Client: The target is a thioredoxin family protein from Fusobacterium: MDMKELNTFEQLKEKVDTEEKVLIFITNDFCSVCHADLPRIDKLCEKHNFPAYHVNITNKPMVAGQFTLFSVPAVILFFKGKEYHRQVHIIDFKELEYRIEELKNAPLED

The starting nanobody is: DVQLVESGGGLVQPGGSLRLSCAASGRTFSTYAMGWFRQAPGKEREFIGAINSSGTVIYYALSEYGRFTISRDNSKNTLYLQMNSLRPEDTAVYYCAAGPSLSDMRPEDVDYWGQGTLVTVSS

A model of the two together, with the target as the first chain:
Amino acid sequence: MDMKELNTFEQLKEKVDTEEKVLIFITNDFCSVCHADLPRIDKLCEKHNFPAYHVNITNKPMVAGQFTLFSVPAVILFFKGKEYHRQVHIIDFKELEYRIEELKNAPLED
Amino acid sequence: DVQLVESGGGLVQPGGSLRLSCAASGRTFSTYAMGWFRQAPGKEREFIGAINSSGTVIYYALSEYGRFTISRDNSKNTLYLQMNSLRPEDTAVYYCAAGPSLSDMRPEDVDYWGQGTLVTVSS
């Protein structure tokens, strides 16, 4: 599994609105920690067969504004188009894996 | 030691919005993980969501995600719950809670509770 990059707000909205569960990993060009975290996010999502997408928000103010983000790296888990979980600044991978497993085990009808 | 006071409850029509606040006094607010719970008449106290001490990690109960947003402002010693698209089923007393970590946001592990604020969603 590879983490595909989304380049527009419309692509991002489509994935959030249509995927039952999805991880969005948010970076910018100036974030060295993001570079180190990206492969860790990718491996974690591959392990769990969890849909994941990467968004680089450099020069994309509409996308950044949609997330109300002031810091990268950021990771957001969406369930049925709604934000379930968010982390910013420093990613706690143990907490992230726990939240991914919660969504994998969530009832299909809510 | 720590006192938590919720405010912002009231009567609101279905589809409406309401922002609850939880003001903390006493010991340092910024060292606590915070959470929101609610209790409808005749029901058990229900977890809504939680936020860590720095505000950098948030999660919600699977049943409450998407309509509610938790935030905190450590400079004002205040926790917030923004509630949108309210439904009659959201009628309850809403409580804020404080504990040492996100893992301690179960009712038996909460260190401090607020007194609650009533939200009524009715036409």

Consultant: Every structure and outcome here comes from computation rather than measurement.

Client: Would you expect tryptophan in place of Ile58, numbering sequentially along the nanobody, to help it engage the target?

Consultant: No, it should hinder engagement greatly. Ile58, in CDR2, hydrogen-bonds through its backbone to target His85 and to the backbone of target Arg86. Tryptophan could in principle keep those bonds, yet this design has no reliable predicted placement, so the cause is unclear.

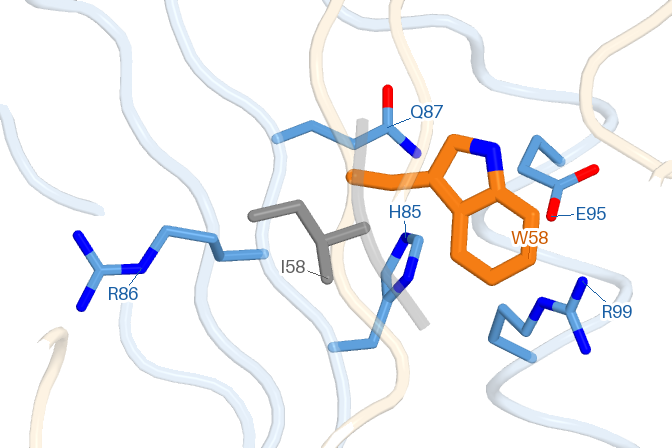
Tryptophan in place of binder Ile58, with the old side chain gray, the new one orange, and target residues including His85 and Arg86 blue. Only one of the repeated predictions is pictured each time, with dashes for its possible hydrogen bonds; the description keeps to bonds found in a majority of the models.

Client: With glutamine in place of binder Ile58, is binding tightened or loosened?

Consultant: Much loosened, by the look of the prediction. The backbone bonds need no particular side chain, so they don't explain why this design's position becomes uncertain.

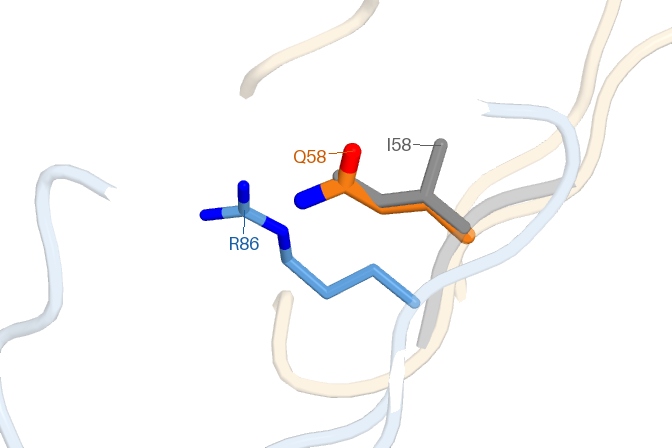
Glutamine in place of binder Ile58, beside target Arg86.

Client: Summarise the consequence of isoleucine in place of binder Val57 together with phenylalanine in place of Tyr59.

Consultant: Sharply reduced predicted binding. These CDR2 residues originally rest against target Gln87 and Arg99, respectively. Enlarging one and removing the other's hydroxyl leaves no convincing complex, and either mutation could be responsible.

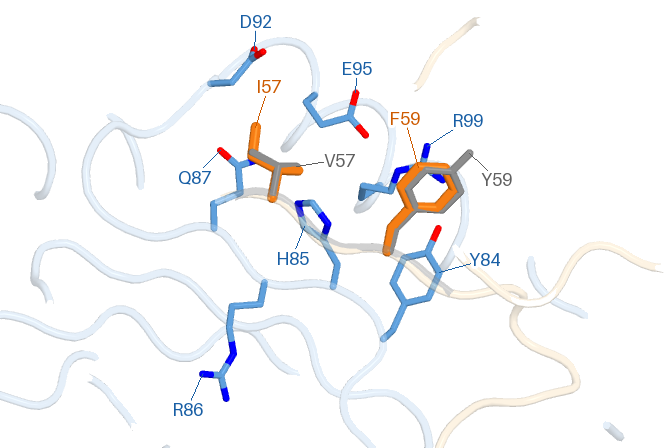
Isoleucine and phenylalanine in place of binder Val57 and Tyr59, overlaid on the earlier pose near target Gln87 and Arg99.

Client: Does the design with tryptophan in place of binder Tyr59 bind less well than the working design?

Consultant: Yes, far less well, as modelled. Tyrosine lies against target Arg99, while the tryptophan design finds no dependable placement. An aromatic ring alone seems insufficient.

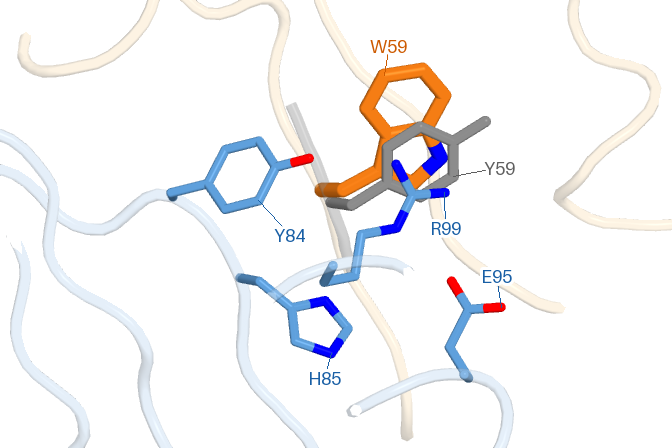
Tryptophan in place of binder Tyr59, with target Tyr84, His85, Glu95 and Arg99.

Client: Would you expect isoleucine in place of binder Thr56 to help?

Consultant: No, it is expected to hinder engagement badly. Thr56, in CDR2, touches target Val88 and shares a backbone hydrogen bond with it. Isoleucine keeps the branching but loses the hydroxyl, and the complex becomes uncertain, so small size or polarity may matter.

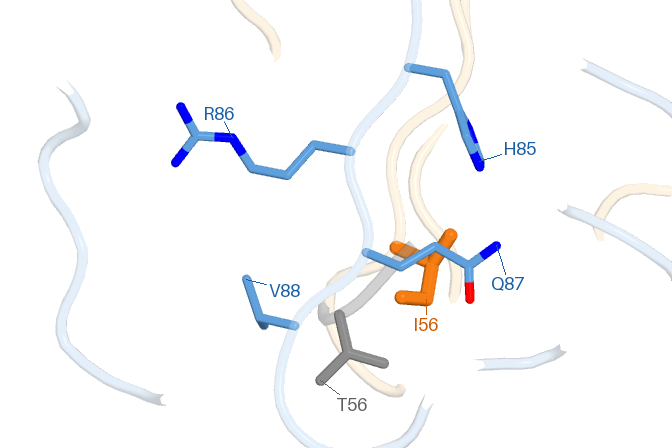
Isoleucine in place of binder Thr56, overlaid on the earlier pose near target Gln87 and Val88.

Client: With glutamate in place of binder Thr56, is binding tightened or loosened?

Consultant: Greatly loosened, in the prediction, with no trustworthy arrangement to inspect. A long, charged side chain may be a poor neighbour for the target's hydrophobic Val88.

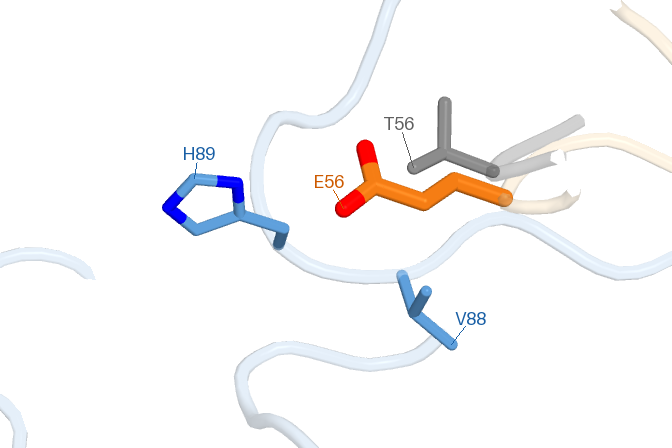
Glutamate in place of binder Thr56, with target Val88 and His89.

Client: Summarise the effect of phenylalanine in place of binder Tyr59 on its own.

Consultant: Much reduced predicted binding. The ring that met target Arg99 is retained, yet the binder cannot be placed with confidence. Only the hydroxyl is missing, which suggests it matters and could account for the earlier paired result.

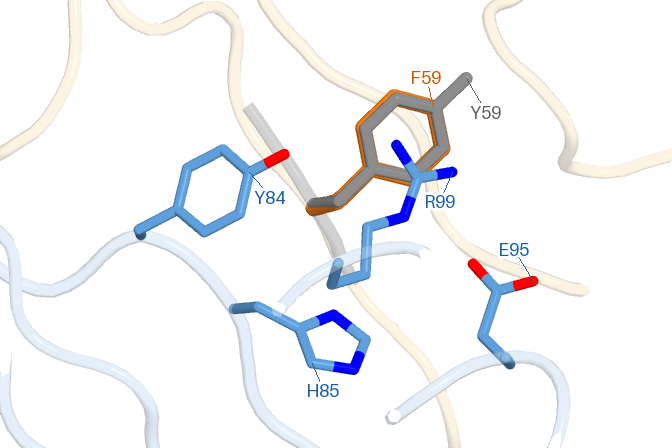
Phenylalanine in place of binder Tyr59, with target Tyr84, His85, Glu95 and Arg99.

Client: With proline in place of its Leu102, does the nanobody bind less well?

Consultant: No, about as well, by prediction. Leu102, in CDR3, only grazes target Glu95, so there is probably little to lose. Proline makes no lasting contact, while binder Tyr60 picks up target Glu83. The working design keeps leucine.

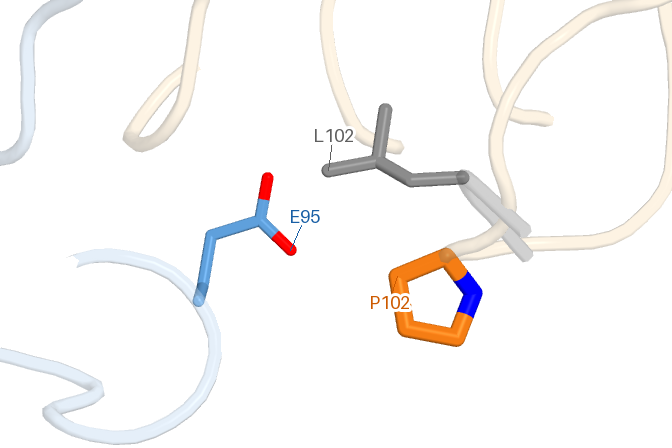
Proline in place of binder Leu102, beside target Glu95.

Client: Would you expect glutamine in place of binder Thr56 to help?

Consultant: No, it should hinder engagement severely. The pairing with target Val88 is no longer reliably predicted. Glutamine is polar and neutral, so threonine's advantage may include its compact shape.

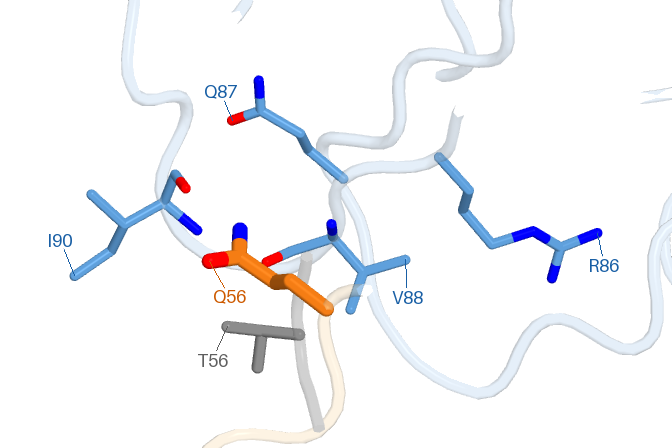
Glutamine in place of binder Thr56, overlaid on the earlier pose near target Val88 and Ile90.

Client: Does aspartate in place of binder Ile58 tighten or loosen binding?

Consultant: It loosens it greatly, by the look of the model. An acid might seem suited to target Arg86, but no credible complex emerges. Aspartate favors extended strands less than isoleucine does, which might undermine the backbone pairing.

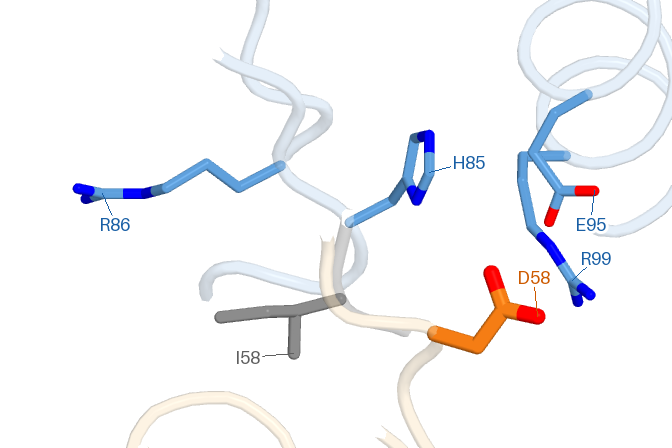
Aspartate in place of binder Ile58, overlaid on the earlier pose near target His85 and Arg86.

Client: Summarise the consequence of threonine in place of binder Tyr59.

Consultant: Enhanced predicted binding. Threonine keeps the contact with target Arg99, adds one with Tyr84 and hydrogen-bonds to His85. Like tyrosine it carries a hydroxyl, which plausibly suits these polar neighbours. This becomes the working design.

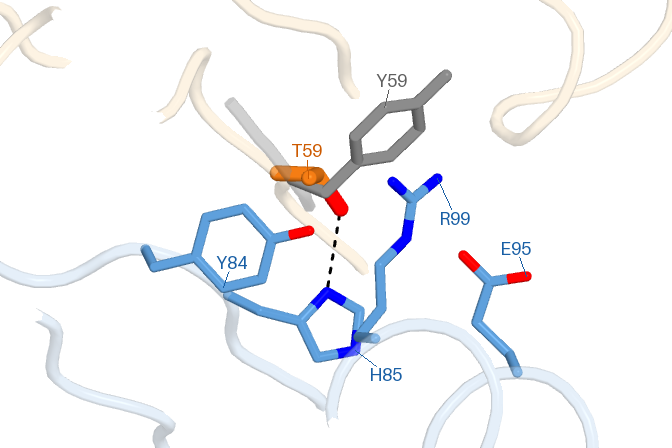
Threonine in place of binder Tyr59, with target Tyr84, His85, Glu95 and Arg99.

Client: With tyrosine in place of binder Thr56 and phenylalanine in place of Ile58, does it bind less well?

Consultant: Yes, far less well, as computed. Both original residues pair with the target's backbone, at Val88 and Arg86, and with the two rings the placement is unresolved. Neither mutation can be blamed separately.

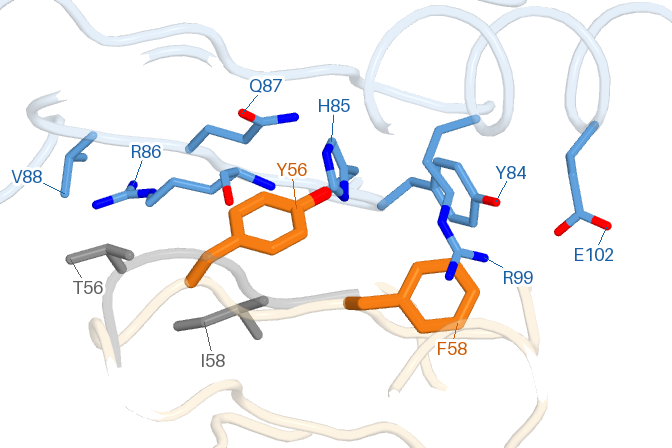
Tyrosine and phenylalanine in place of binder Thr56 and Ile58, overlaid on the earlier pose near target Arg86 and Val88.

Client: Would you expect serine in place of binder Val57 to help?

Consultant: Yes, it is predicted to help. Valine leans on target Gln87, whereas serine only brushes His85, Arg86, Gln87 and Glu95. Such light contacts don't explain the gain, though a small polar residue may sit more comfortably in this polar patch. Ser57 joins Thr59 in the working design.

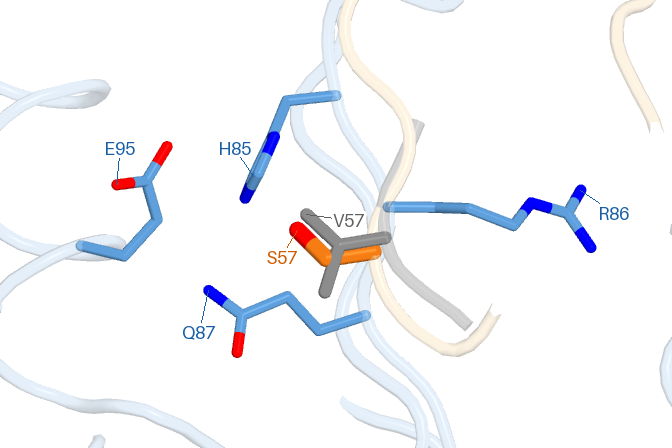
Serine in place of binder Val57, with target His85, Arg86, Gln87 and Glu95.

Client: With isoleucine in place of binder Thr56 and methionine in place of Ser103, is binding tightened or loosened?

Consultant: Much loosened, going by the prediction. Ile56 keeps the backbone bond to target Val88 but stops packing against it. In CDR3, serine's faint contacts with target Tyr98 and Arg99 give way to methionine lying against Glu95 and Tyr98. This design alone cannot separate the two effects.

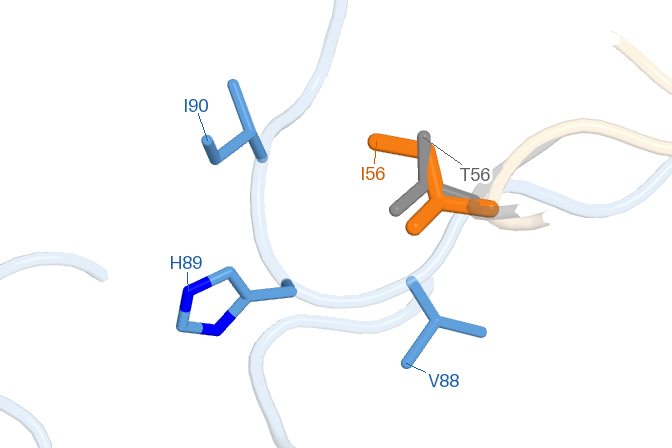
Isoleucine in place of binder Thr56, with target Val88, His89 and Ile90.

Client: Summarise the effect of isoleucine in place of binder Thr59.

Consultant: Reduced predicted binding. In the working design, threonine touches target Tyr84 and Arg99 and hydrogen-bonds to His85 and Arg99. Isoleucine contacts His85 and Arg99 without either bond, and binder Tyr65 loses touch with target Lys82. The missing hydroxyl is again a likely cause.

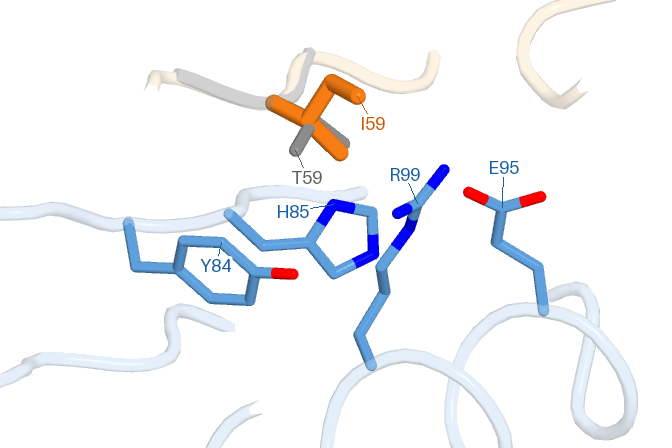
Isoleucine in place of binder Thr59, with target Tyr84, His85, Glu95 and Arg99.

Client: Does the working design bind less well with just isoleucine in place of its Thr56?

Consultant: Yes, far less well, as modelled. The backbone bond survives, but packing shifts from target Val88 to Ile90, apparently a poor exchange. This mutation is therefore enough for a large loss without the methionine.

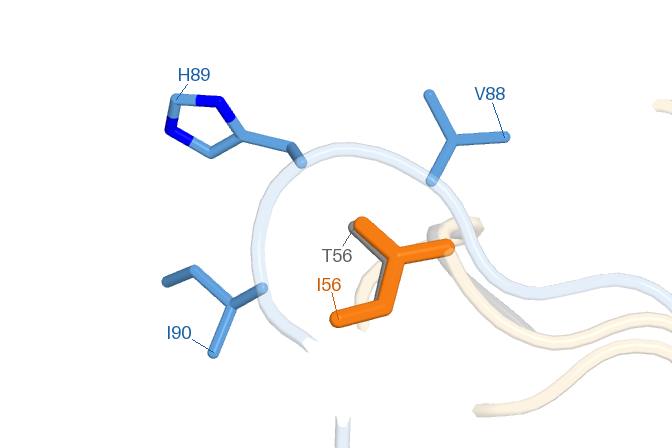
Isoleucine in place of binder Thr56, beside target Val88, His89 and Ile90.

Client: Would you expect tryptophan in place of binder Ile58, together with tyrosine in place of Thr59, to help?

Consultant: Yes, they should help, and both are kept. Trp58 retains the backbone bonds to target His85 and Arg86 and the packing against Arg86, while adding a hydrogen bond to Glu83 and contact with Val88. Its broad ring and NH group seem suited to both jobs. Tyr59 gives up threonine's hydrogen bonds but lies against target Tyr84, His85 and Arg99.

Elsewhere, binder Ser57 gains contact with target Gln87, binder Leu62 meets target Ala106, and binder Tyr60 trades target Glu83 for Tyr84. The credit belongs to the pair of mutations.

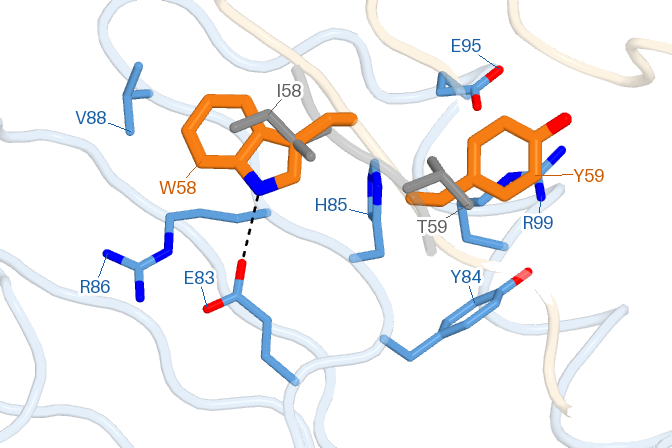
Tryptophan and tyrosine in place of binder Ile58 and Thr59, with target residues including Glu83, Tyr84, Arg86, Val88 and Arg99.

Client: Which design is best overall?

Consultant: That last one, which has a confidently modelled interface and is predicted to bind far better than the start: DVQLVESGGGLVQPGGSLRLSCAASGRTFSTYAMGWFRQAPGKEREFIGAINSSGTSWYYALSEYGRFTISRDNSKNTLYLQMNSLRPEDTAVYYCAAGPSLSDMRPEDVDYWGQGTLVTVSS

Its only net mutations are serine in place of Val57 and tryptophan in place of Ile58. The first tryptophan design fares very poorly and differs only in having Val57, so the tryptophan appears to depend on the neighbouring serine.

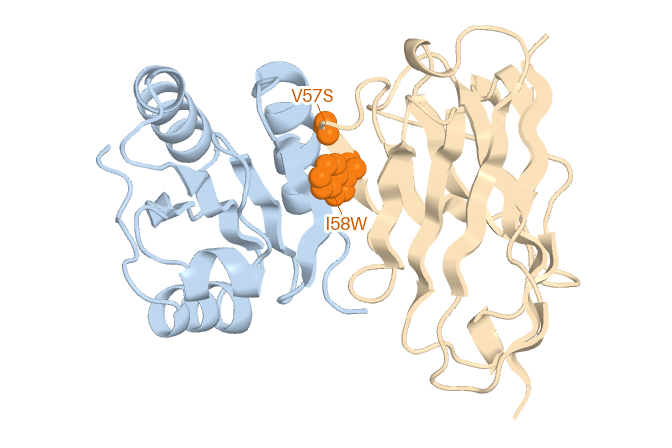
The final complex, with the target pale blue, the binder pale orange, and the changed side chains, Ser57 and Trp58, as orange spheres.

Client: What does this target want from a binder?

Consultant: The predictions favor backbone pairing of binder positions 56, 58 and 60 with the target's strand at Val88, Arg86 and Tyr84. Along that stretch of the binder, they prefer compact threonine at 56, small polar serine at 57, tryptophan at 58 alongside that serine, and hydroxyl-bearing tyrosine or threonine at 59.

Around this core, the binder's framework supplies aromatic and hydrophobic side chains, Tyr60, Leu62 and Tyr65, against target Phe79, Lys82, Tyr84 and Ala106. CDR3 meets a target helix, with binder Ser103 hydrogen-bonding to target Glu95 and Arg99, while binder Leu102 seems less important.

The predictions argue against larger residues at binder position 56, glutamine or aspartate at 58, and phenylalanine, tryptophan or isoleucine at 59. They also favor choosing positions 57 and 58 together, avoiding tryptophan next to valine.